# Substitutions in an antibody against a Bifidobacterium immunity protein

The starting design is an antibody Fv, a pair of heavy and light variable domains. Its target is an Immunity protein 35 domain-containing protein from Bifidobacterium, possibly a single domain of it. All structures and binding outcomes here come from computation, and none from experiment.

Target: MDIHEAIKLAEQVYPNMGVFGAAQNDVAWIFGLDFKTAENHPSEVGLPQIAVDKQDGSIHQLTPGTDAFWHYMTPDTEEVPLSSL

Starting design: VH: QVQLVESGGGVVQPGGSLRLSCAASGFTSSNFGMHWVRQVPGKGLEWVAIIFFGTGNTYYADSVQGRFTISRDNSKKTLFLRMNSLRAEDTAVYYCAKSPFTDGVLEYWGQGTLVTVSS VL: DIQMTQSPSTLSASVGDRVTITCRASQGINPYLAWYQQKPGKAPKLLIYKVSNLFSGVPSRFSGSGSGTEFTLTITSLQPEDFATYYCQQNYGYPTFGQGTKVEIK

Predicted starting complex, target first:
Amino acid sequence: MDIHEAIKLAEQVYPNMGVFGAAQNDVAWIFGLDFKTAENHPSEVGLPQIAVDKQDGSIHQLTPGTDAFWHYMTPDTEEVPLSSL
Amino acid sequence: QVQLVESGGGVVQPGGSLRLSCAASGFTSSNFGMHWVRQVPGKGLEWVAIIFFGTGNTYYADSVQGRFTISRDNSKKTLFLRMNSLRAEDTAVYYCAKSPFTDGVLEYWGQGTLVTVSS
Amino acid sequence: DIQMTQSPSTLSASVGDRVTITCRASQGINPYLAWYQQKPGKAPKLLIYKVSNLFSGVPSRFSGSGSGTEFTLTITSLQPEDFATYYCQQNYGYPTFGQGTKVEIK
């Protein structure tokens, strides 16, 4: 699936958030998410990082220490320029 | 060769603010992790925060959550740590360190910059 | 948070000795365990990552082993430049360090 389809899937799960950073590898789109408004951006909470599986569109939180993190955070991961979003 | 250079340390009063910088060079990848790790003189290492340069995501140690902000400037490969509401226990040498994007192994370290919080 | 406990806190040794430092995690972290060396006034240096892999430029007298929650750094023939403080670190979750082991000259 292309990046715009992946963004739409992510926005369906996280409707109060948008994509502000992206990376990819052979298995996933990896998105950094942020609240769409300043009032919803808690200063003490880290911003979520998620994977969208390129094959089946499944969405996974990439929290360090989880199986999803170690499955989707592969060494060949490359940054996607913001202009592509 | 990877080089990391911290700056911005100094003496501040309790409740004060300070901004640390780390200039990174000697590599071409734009996809890596950058960390702050601190050490009270004569004591052990304490991890402080990470930013994933590829996605901009951030994570913090509980001891600094809500007071410190890690950030980046991708165009210069510069890492920042803004420290607010400083306390005496924040007195330490602050190191920046670089990891791969996909795990938190701290492969390269800067020389550190000293922050002293005293009245 | 994953707690890392090192033993001993201080170790006295002579040049040529075999030195063993132990690190215990509060939960399973295998293989996401690293070892660092730090000399006074200097930044830490990575020695070993993923339990047993030597980082570039690290002498072969250093080795790492272990699994699950218990891990060991071994120096097979201590050299004068090896007197330093050693830290373990887990990077399975949010990074945490052991409290350090100072290796001193006997």

Residues are numbered sequentially along each chain, without an antibody numbering scheme. Antibody residues are labelled heavy or light.

Heavy CDR-H1 hydrogen-bonds to the target's Thr77 and Glu79, while CDR-H2 lies across strands bearing the target's Ala22, Ile30 and Gln49. CDR-H3 rests on the target's Met73, Thr74 and Thr77. The light chain covers the target's Pro64–Gly65 loop and the helical Trp70. Each variant is built on, and compared with, the current lead, which at first is this design.

## Arginine in place of heavy Ser30, glutamate in place of heavy Phe101, lysine in place of light Tyr94

Heavy Ser30 hydrogen-bonds to the target's Glu79, heavy Phe101 lies against its Met73 and Thr77, and light Tyr94 covers its Pro64.

The modelled interaction gets weaker, and the variant is dropped. No reliable pose emerges. Putting charges where two rings meet largely nonpolar surface is probably costly, but no single substitution can be blamed.

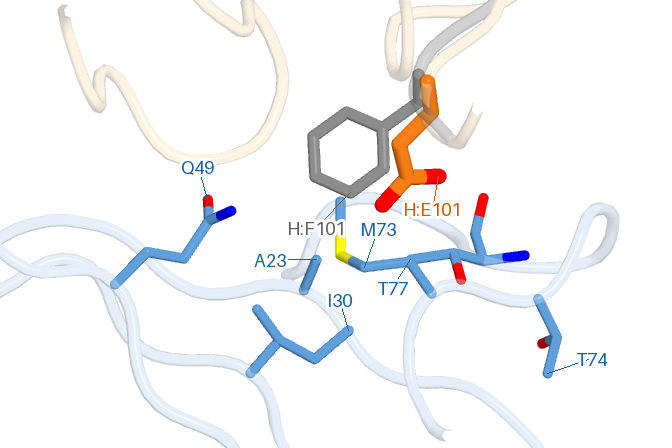
Glutamate in place of heavy Phe101, laid onto the earlier pose near the target's Ile30, Met73 and Thr77, with the old side chain gray, the new one orange and target residues blue. In every panel, a dashed line is a polar contact in that particular model; a bond that most other predictions lack is treated as absent in the text.

## Tyrosine in place of heavy Phe52

Heavy Phe52, in CDR-H2, packs against the target's Met73. Tyrosine adds a hydroxyl to that ring.

The modelled interface is essentially unchanged, so phenylalanine stays. The tyrosine only grazes the target's Gln49, Pro64, Phe69 and Met73, and its hydroxyl finds no partner on the target.

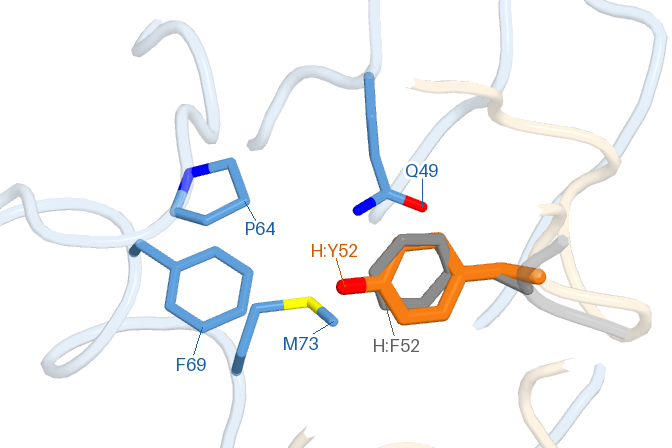
Tyrosine in place of heavy Phe52, with the target's Gln49, Pro64, Phe69 and Met73.

## Phenylalanine in place of light Tyr94

Light Tyr94, in CDR-L3, rests on the target's Pro64. This substitution removes its hydroxyl.

The modelled interface improves, and the variant becomes the current lead. The ring now meets the target's Thr63 as well as Pro64. A fully nonpolar side chain may suit this spot because a hydroxyl gives up favorable contact with water when it is buried.

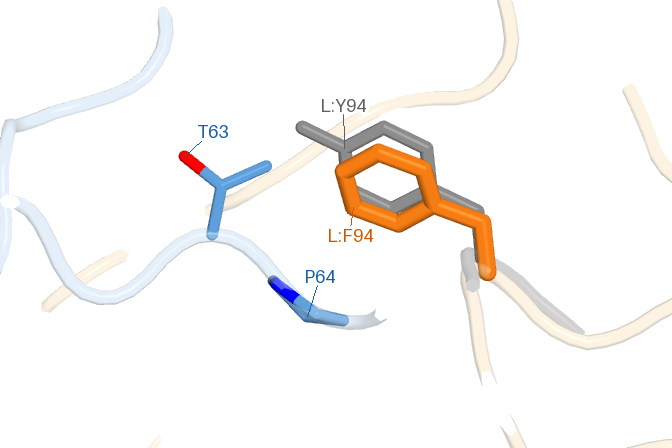
Phenylalanine in place of light Tyr94, beside the target's Thr63 and Pro64.

## Glutamate in place of light Tyr92

Light Tyr92 packs against the target's Gly65 and Trp70 and forms hydrogen bonds with both, involving backbone atoms.

The modelled interaction gets much weaker, with no dependable pose, and tyrosine is retained. Glutamate cannot reproduce the ring's broad packing surface, and its charge may be unwelcome near the target's Asp67.

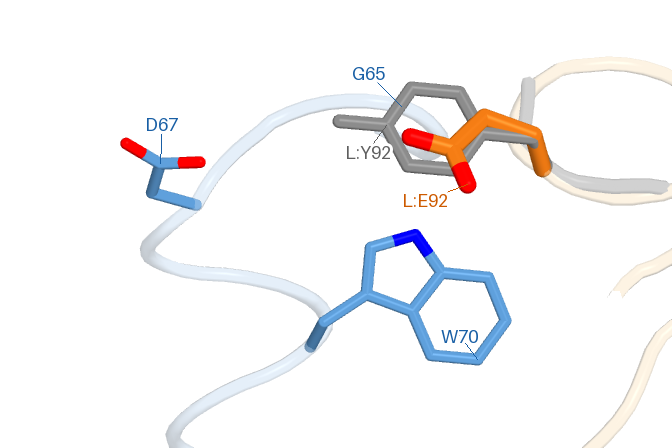
Glutamate in place of light Tyr92, laid onto the earlier pose with the target's Gly65, Asp67 and Trp70.

## Tryptophan in place of light Tyr32

Light Tyr32, in CDR-L1, also leans on the target's Trp70. Tryptophan offers a larger aromatic face.

Here the modelled interface deteriorates sharply, and the substitution is discarded. The complex has no trustworthy pose, so the cause is uncertain, but the double ring may be too bulky for the space.

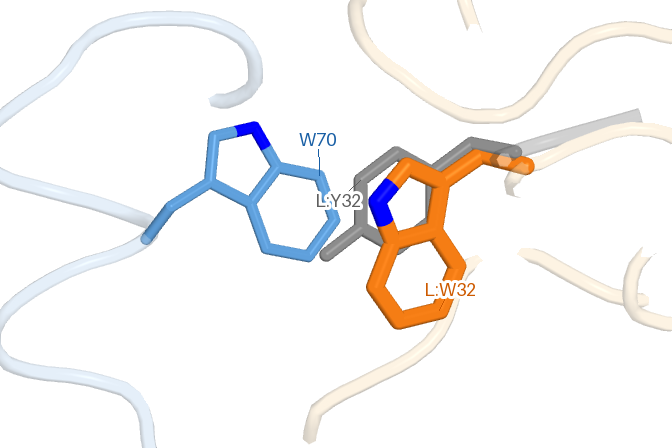
Tryptophan in place of light Tyr32, with the target's Trp70.

## Phenylalanine in place of heavy Gly54, leucine in place of heavy Tyr59, methionine in place of light Gly93

Heavy Gly54 brushes the target's Gly21, Ala22 and Glu79, and light Gly93 brushes its Pro64 and Gly65. Heavy Tyr59 packs on the target's Pro64 and hydrogen-bonds to the backbone of its Leu62.

The modelled interaction becomes far weaker, and the current lead stands. Without a credible pose, the three effects cannot be separated. Large side chains could crowd either glycine site, and leucine cannot make the tyrosine's side-chain hydrogen bond.

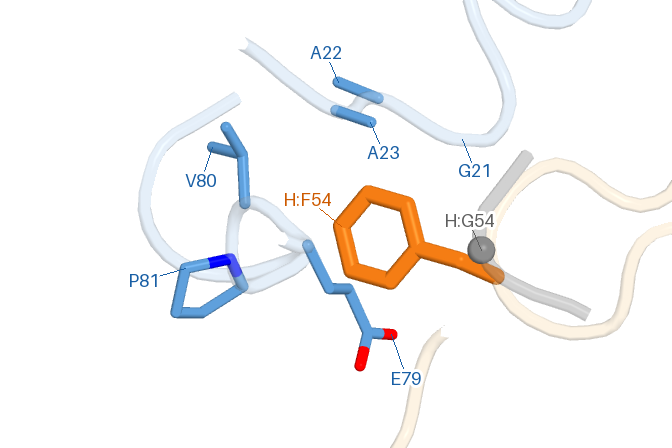
Phenylalanine in place of heavy Gly54, laid onto the earlier pose near the target's Gly21, Ala22, Ala23 and Glu79.

## Threonine in place of heavy Asn57

Heavy Asn57, in CDR-H2, hydrogen-bonds to the backbone of the target's Leu47 and Pro48 and lies against its Gln49.

The modelled interaction gets stronger, making this the current lead. Threonine gives up those backbone bonds, packs against the target's Pro48 and Gln49, and hydrogen-bonds to Gln49. A short hydroxyl side chain seems to fit better than the longer amide.

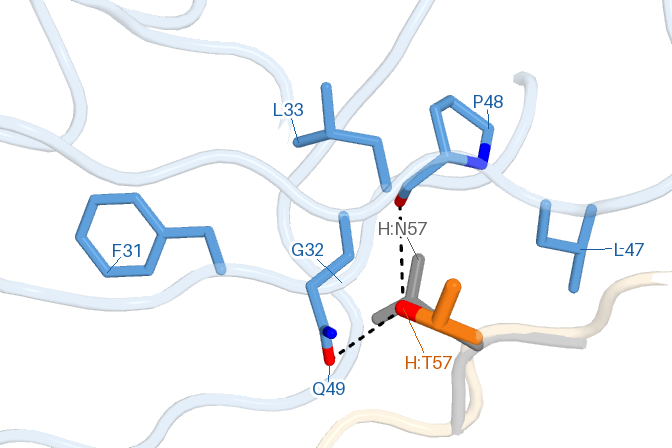
Threonine in place of heavy Asn57, with the target's Leu47, Pro48 and Gln49.

## Serine in place of heavy Thr57

Serine keeps the hydroxyl but lacks the methyl group of heavy Thr57, which now sits against the target's Pro48 and Gln49.

Again the modelled interface improves, and serine is carried forward. It keeps the bond to the target's Gln49 and adds one to the Pro48 backbone. Heavy Phe52 and Tyr59 also come to pack on Gln49, with Tyr59 moving its hydrogen bond from the target's Leu62 backbone to that of Gln49. The smaller residue probably lets its neighbors settle closer.

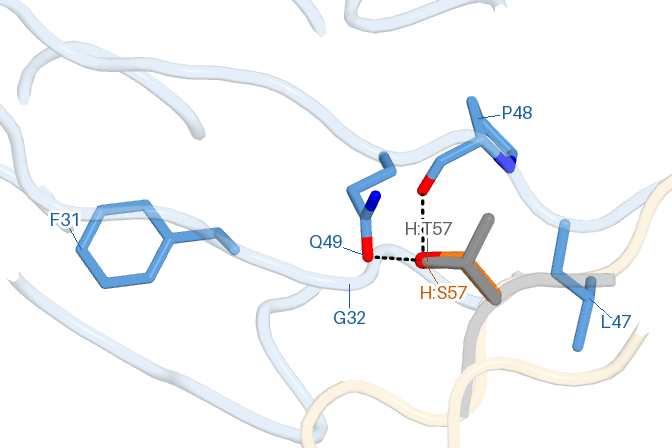
Serine in place of heavy Thr57, with the target's Leu47, Pro48 and Gln49.

## Alanine in place of light Gly93

Light Gly93 has only glancing contact with the target's Pro64 and Gly65.

Adding a methyl group leaves the modelled interaction about where it was, and glycine stays. Alanine touches the same residues just as lightly, apparently fitting without adding useful packing.

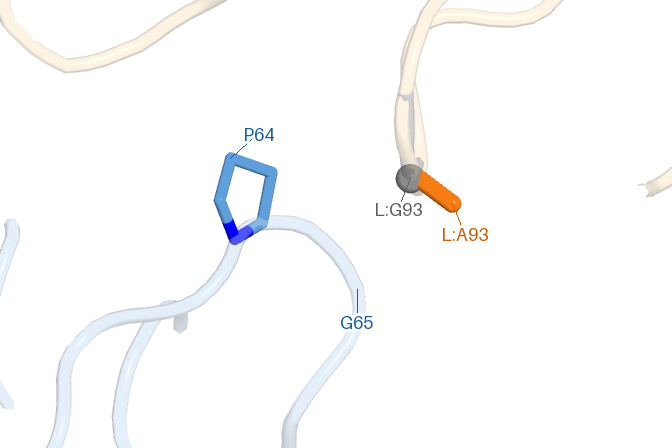
Alanine in place of light Gly93, near the target's Pro64 and Gly65.

## Threonine in place of heavy Asn31

Heavy Asn31, in CDR-H1, hydrogen-bonds to the backbone of the target's Thr77 and packs against its Glu79.

The modelled interface holds steady, and the variant is not adopted. Threonine loses the bond but packs against the target's Glu78 and Glu79. Heavy Ser30 gains packing while heavy Thr55 and Tyr59 lose some, so the changes may cancel.

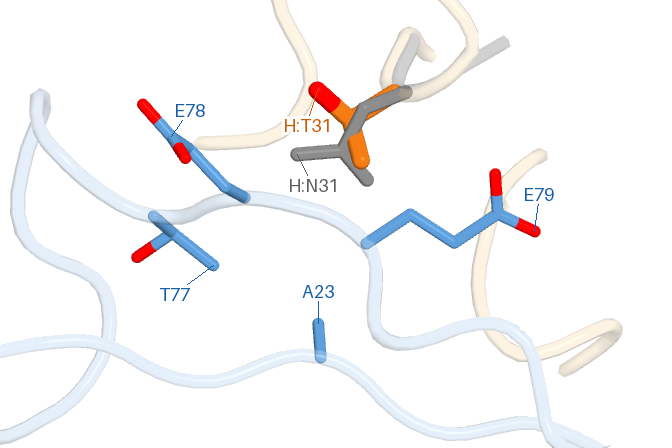
Threonine in place of heavy Asn31, with the target's Thr77, Glu78 and Glu79.

## Aspartate in place of light Asn91

Light Asn91, in CDR-L3, just reaches the target's Trp70. Aspartate has a similar shape but is negatively charged.

No real change appears in the modelled interaction, so asparagine remains. Contact with the target's Trp70 stays marginal, which may explain why the charge matters little.

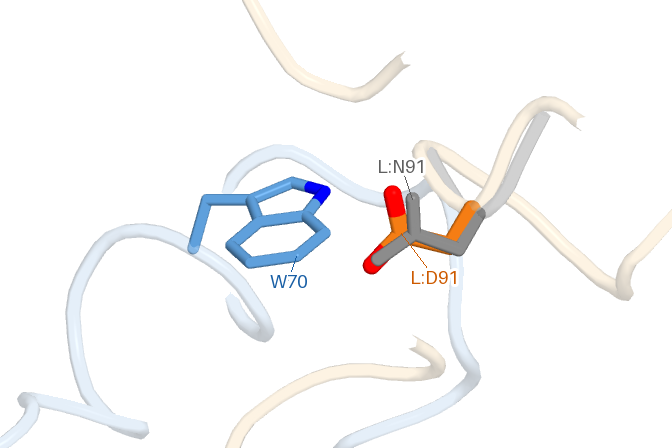
Aspartate in place of light Asn91, near the target's Trp70.

## Tyrosine in place of heavy Ser30

Heavy Ser30 hydrogen-bonds to the target's Glu79. Tyrosine carries its hydroxyl much farther from the backbone.

The modelled interface comes out much the same, and serine is kept. Tyrosine only skims the target's Glu79, and heavy Asn31, Thr55 and Tyr59 lose some packing. The contacts do not explain why these losses cost so little.

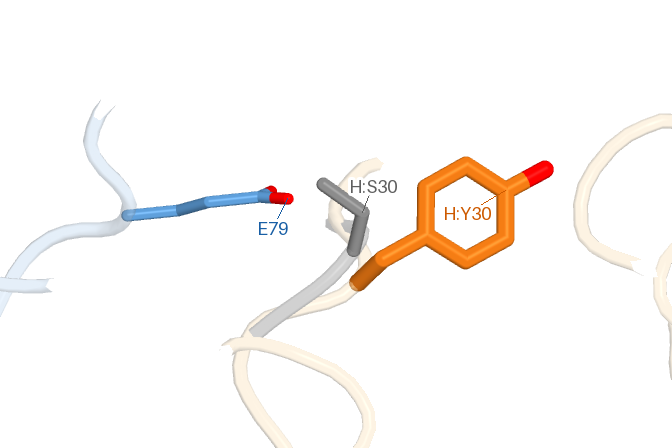
Tyrosine in place of heavy Ser30, beside the target's Glu79.

## Histidine in place of heavy Ser30

Histidine puts a smaller, polar ring where heavy Ser30 bonds to the target's Glu79.

The modelled interaction is neither stronger nor weaker to any clear degree, and the current lead remains. Histidine also makes only faint contact with that glutamate. Both ring substitutions suggest that the serine's hydrogen bond is dispensable.

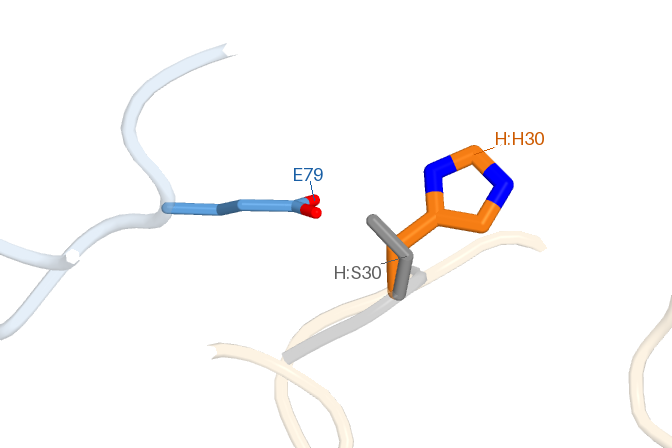
Histidine in place of heavy Ser30, beside the target's Glu79.

## Threonine in place of heavy Asn31, proline in place of heavy Gly54, histidine in place of light Tyr32

Heavy Asn31 contacts the target's Thr77 and Glu79, heavy Gly54 grazes its Gly21 and Ala22, and light Tyr32 packs on its Trp70.

Together these make the modelled interaction stronger, and all three enter the current lead. Heavy Thr31 lies against the target's Glu78 and Glu79, heavy Pro54 meets its Ala23 and Glu79, and light His32 keeps the Trp70 contact. Heavy Phe101 shifts from the target's Ala23 to Ile30, while heavy Thr55 leaves Gly21 and Ala22.

Proline may add compact packing and stiffen CDR-H2, and histidine may fit where tryptophan seemed too large. The threonine made little difference alone, which points toward the other substitutions or the combination, but neither is tested separately.

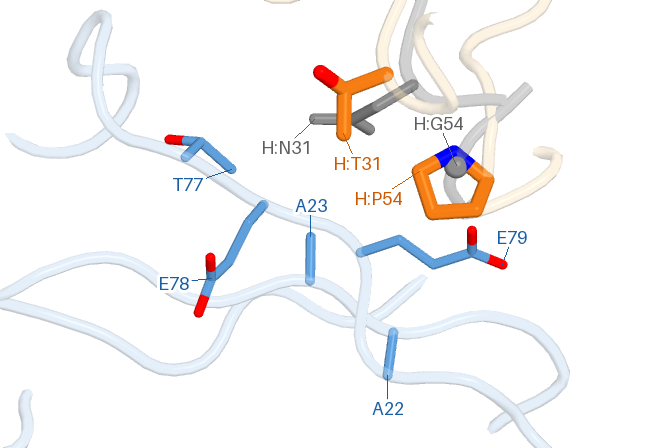
Threonine in place of heavy Asn31 and proline in place of heavy Gly54, with the target's Ala22, Ala23, Thr77, Glu78 and Glu79.

## Lysine in place of heavy Gly56

Heavy Gly56, in CDR-H2, makes slight contact with the target's Leu47.

Little changes in the modelled interface, so glycine stays. Lysine hydrogen-bonds to the backbone of the target's Phe20, but heavy Tyr59 loses its packing on the target's Gln49, as does heavy Asp103 on Trp70. These losses may offset the new bond.

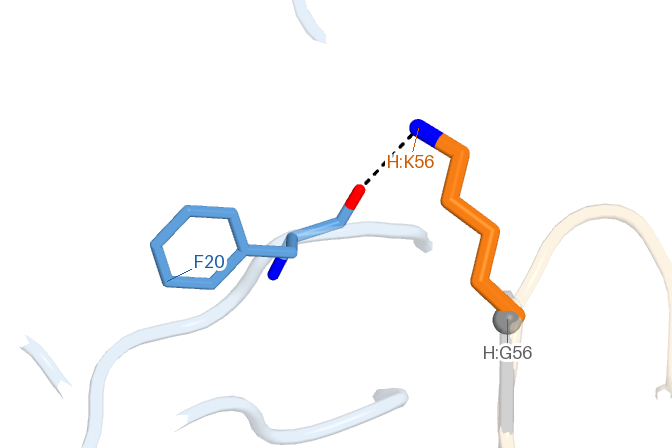
Lysine in place of heavy Gly56, with the target's Phe20.

## Serine in place of heavy Thr55

Heavy Thr55 packs against the target's Ile30, Phe31, Gly32 and Gln49, and hydrogen-bonds to Gln49.

The modelled interface deteriorates, and threonine is retained. Serine preserves the contacts with the target's Gln49 but loses the Ile30–Gly32 strand, and nearby hydrogen bonds shift or disappear. The methyl group that was better removed at heavy position 57 probably fills useful space here.

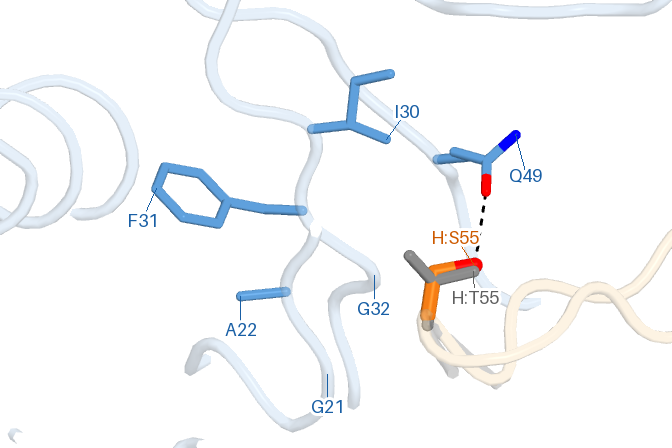
Serine in place of heavy Thr55, with the target's Ile30, Phe31, Gly32 and Gln49.

## Leucine in place of light Phe94

Light Phe94 covers the target's Thr63 and Pro64. Leucine is also nonpolar but has no ring.

The modelled interaction stays roughly level, and phenylalanine remains. Leucine keeps the contact with the target's Pro64 but not Thr63. This suggests that nonpolar cover for the proline matters more than aromaticity or the Thr63 contact.

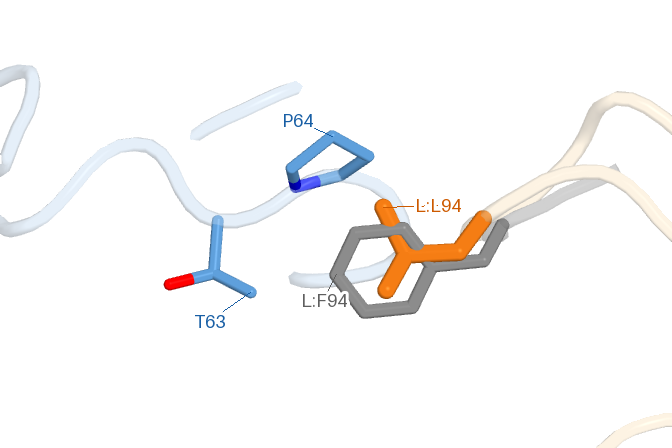
Leucine in place of light Phe94, beside the target's Thr63 and Pro64.

## The resulting design and the target's preferences

The best design overall carries heavy Thr31, Pro54 and Ser57 with light His32 and Phe94. Its modelled interaction is far stronger than that of the starting design, and its interface is predicted with confidence.

Final design: VH: QVQLVESGGGVVQPGGSLRLSCAASGFTSSTFGMHWVRQVPGKGLEWVAIIFFPTGSTYYADSVQGRFTISRDNSKKTLFLRMNSLRAEDTAVYYCAKSPFTDGVLEYWGQGTLVTVSS VL: DIQMTQSPSTLSASVGDRVTITCRASQGINPHLAWYQQKPGKAPKLLIYKVSNLFSGVPSRFSGSGSGTEFTLTITSLQPEDFATYYCQQNYGFPTFGQGTKVEIK

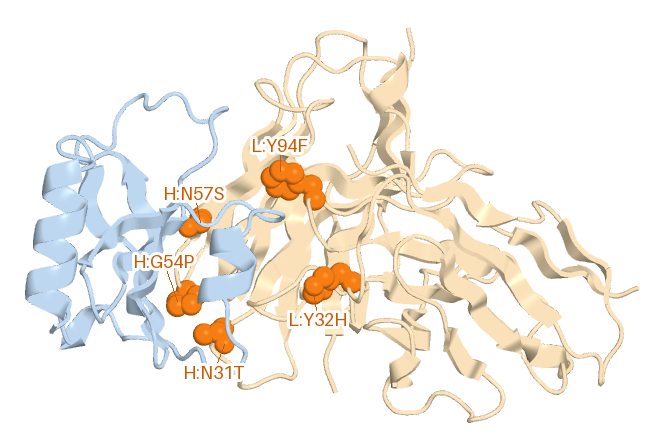
The final complex, with the target pale blue, the antibody pale orange and side chains that differ from the start as orange spheres.

Around the target's Gln49, the predictions favor short hydroxyl side chains: threonine at heavy 55, where it also packs on the adjacent strand, and serine at heavy 57. Heavy Phe52 and Tyr59 flank them, and heavy Phe101 and Thr102 cover the target's Met73. Proline at heavy 54 is favored as part of a combination.

On the light chain, the predictions favor tyrosine at 92 against the target's Gly65 and Trp70, a single ring at 32 beside Trp70, and a nonpolar side chain at 94 over Pro64. Heavy 30, 31 and 56 and light 91 and 93 tolerate the single substitutions tried, with no predicted gain.

The predictions argue against glutamate at light 92, tryptophan at light 32 and serine at heavy 55. With less certainty, since these were tested only in groups, they also discourage charges in place of other packing rings, leucine at heavy 59, and bulky side chains at heavy 54 and light 93.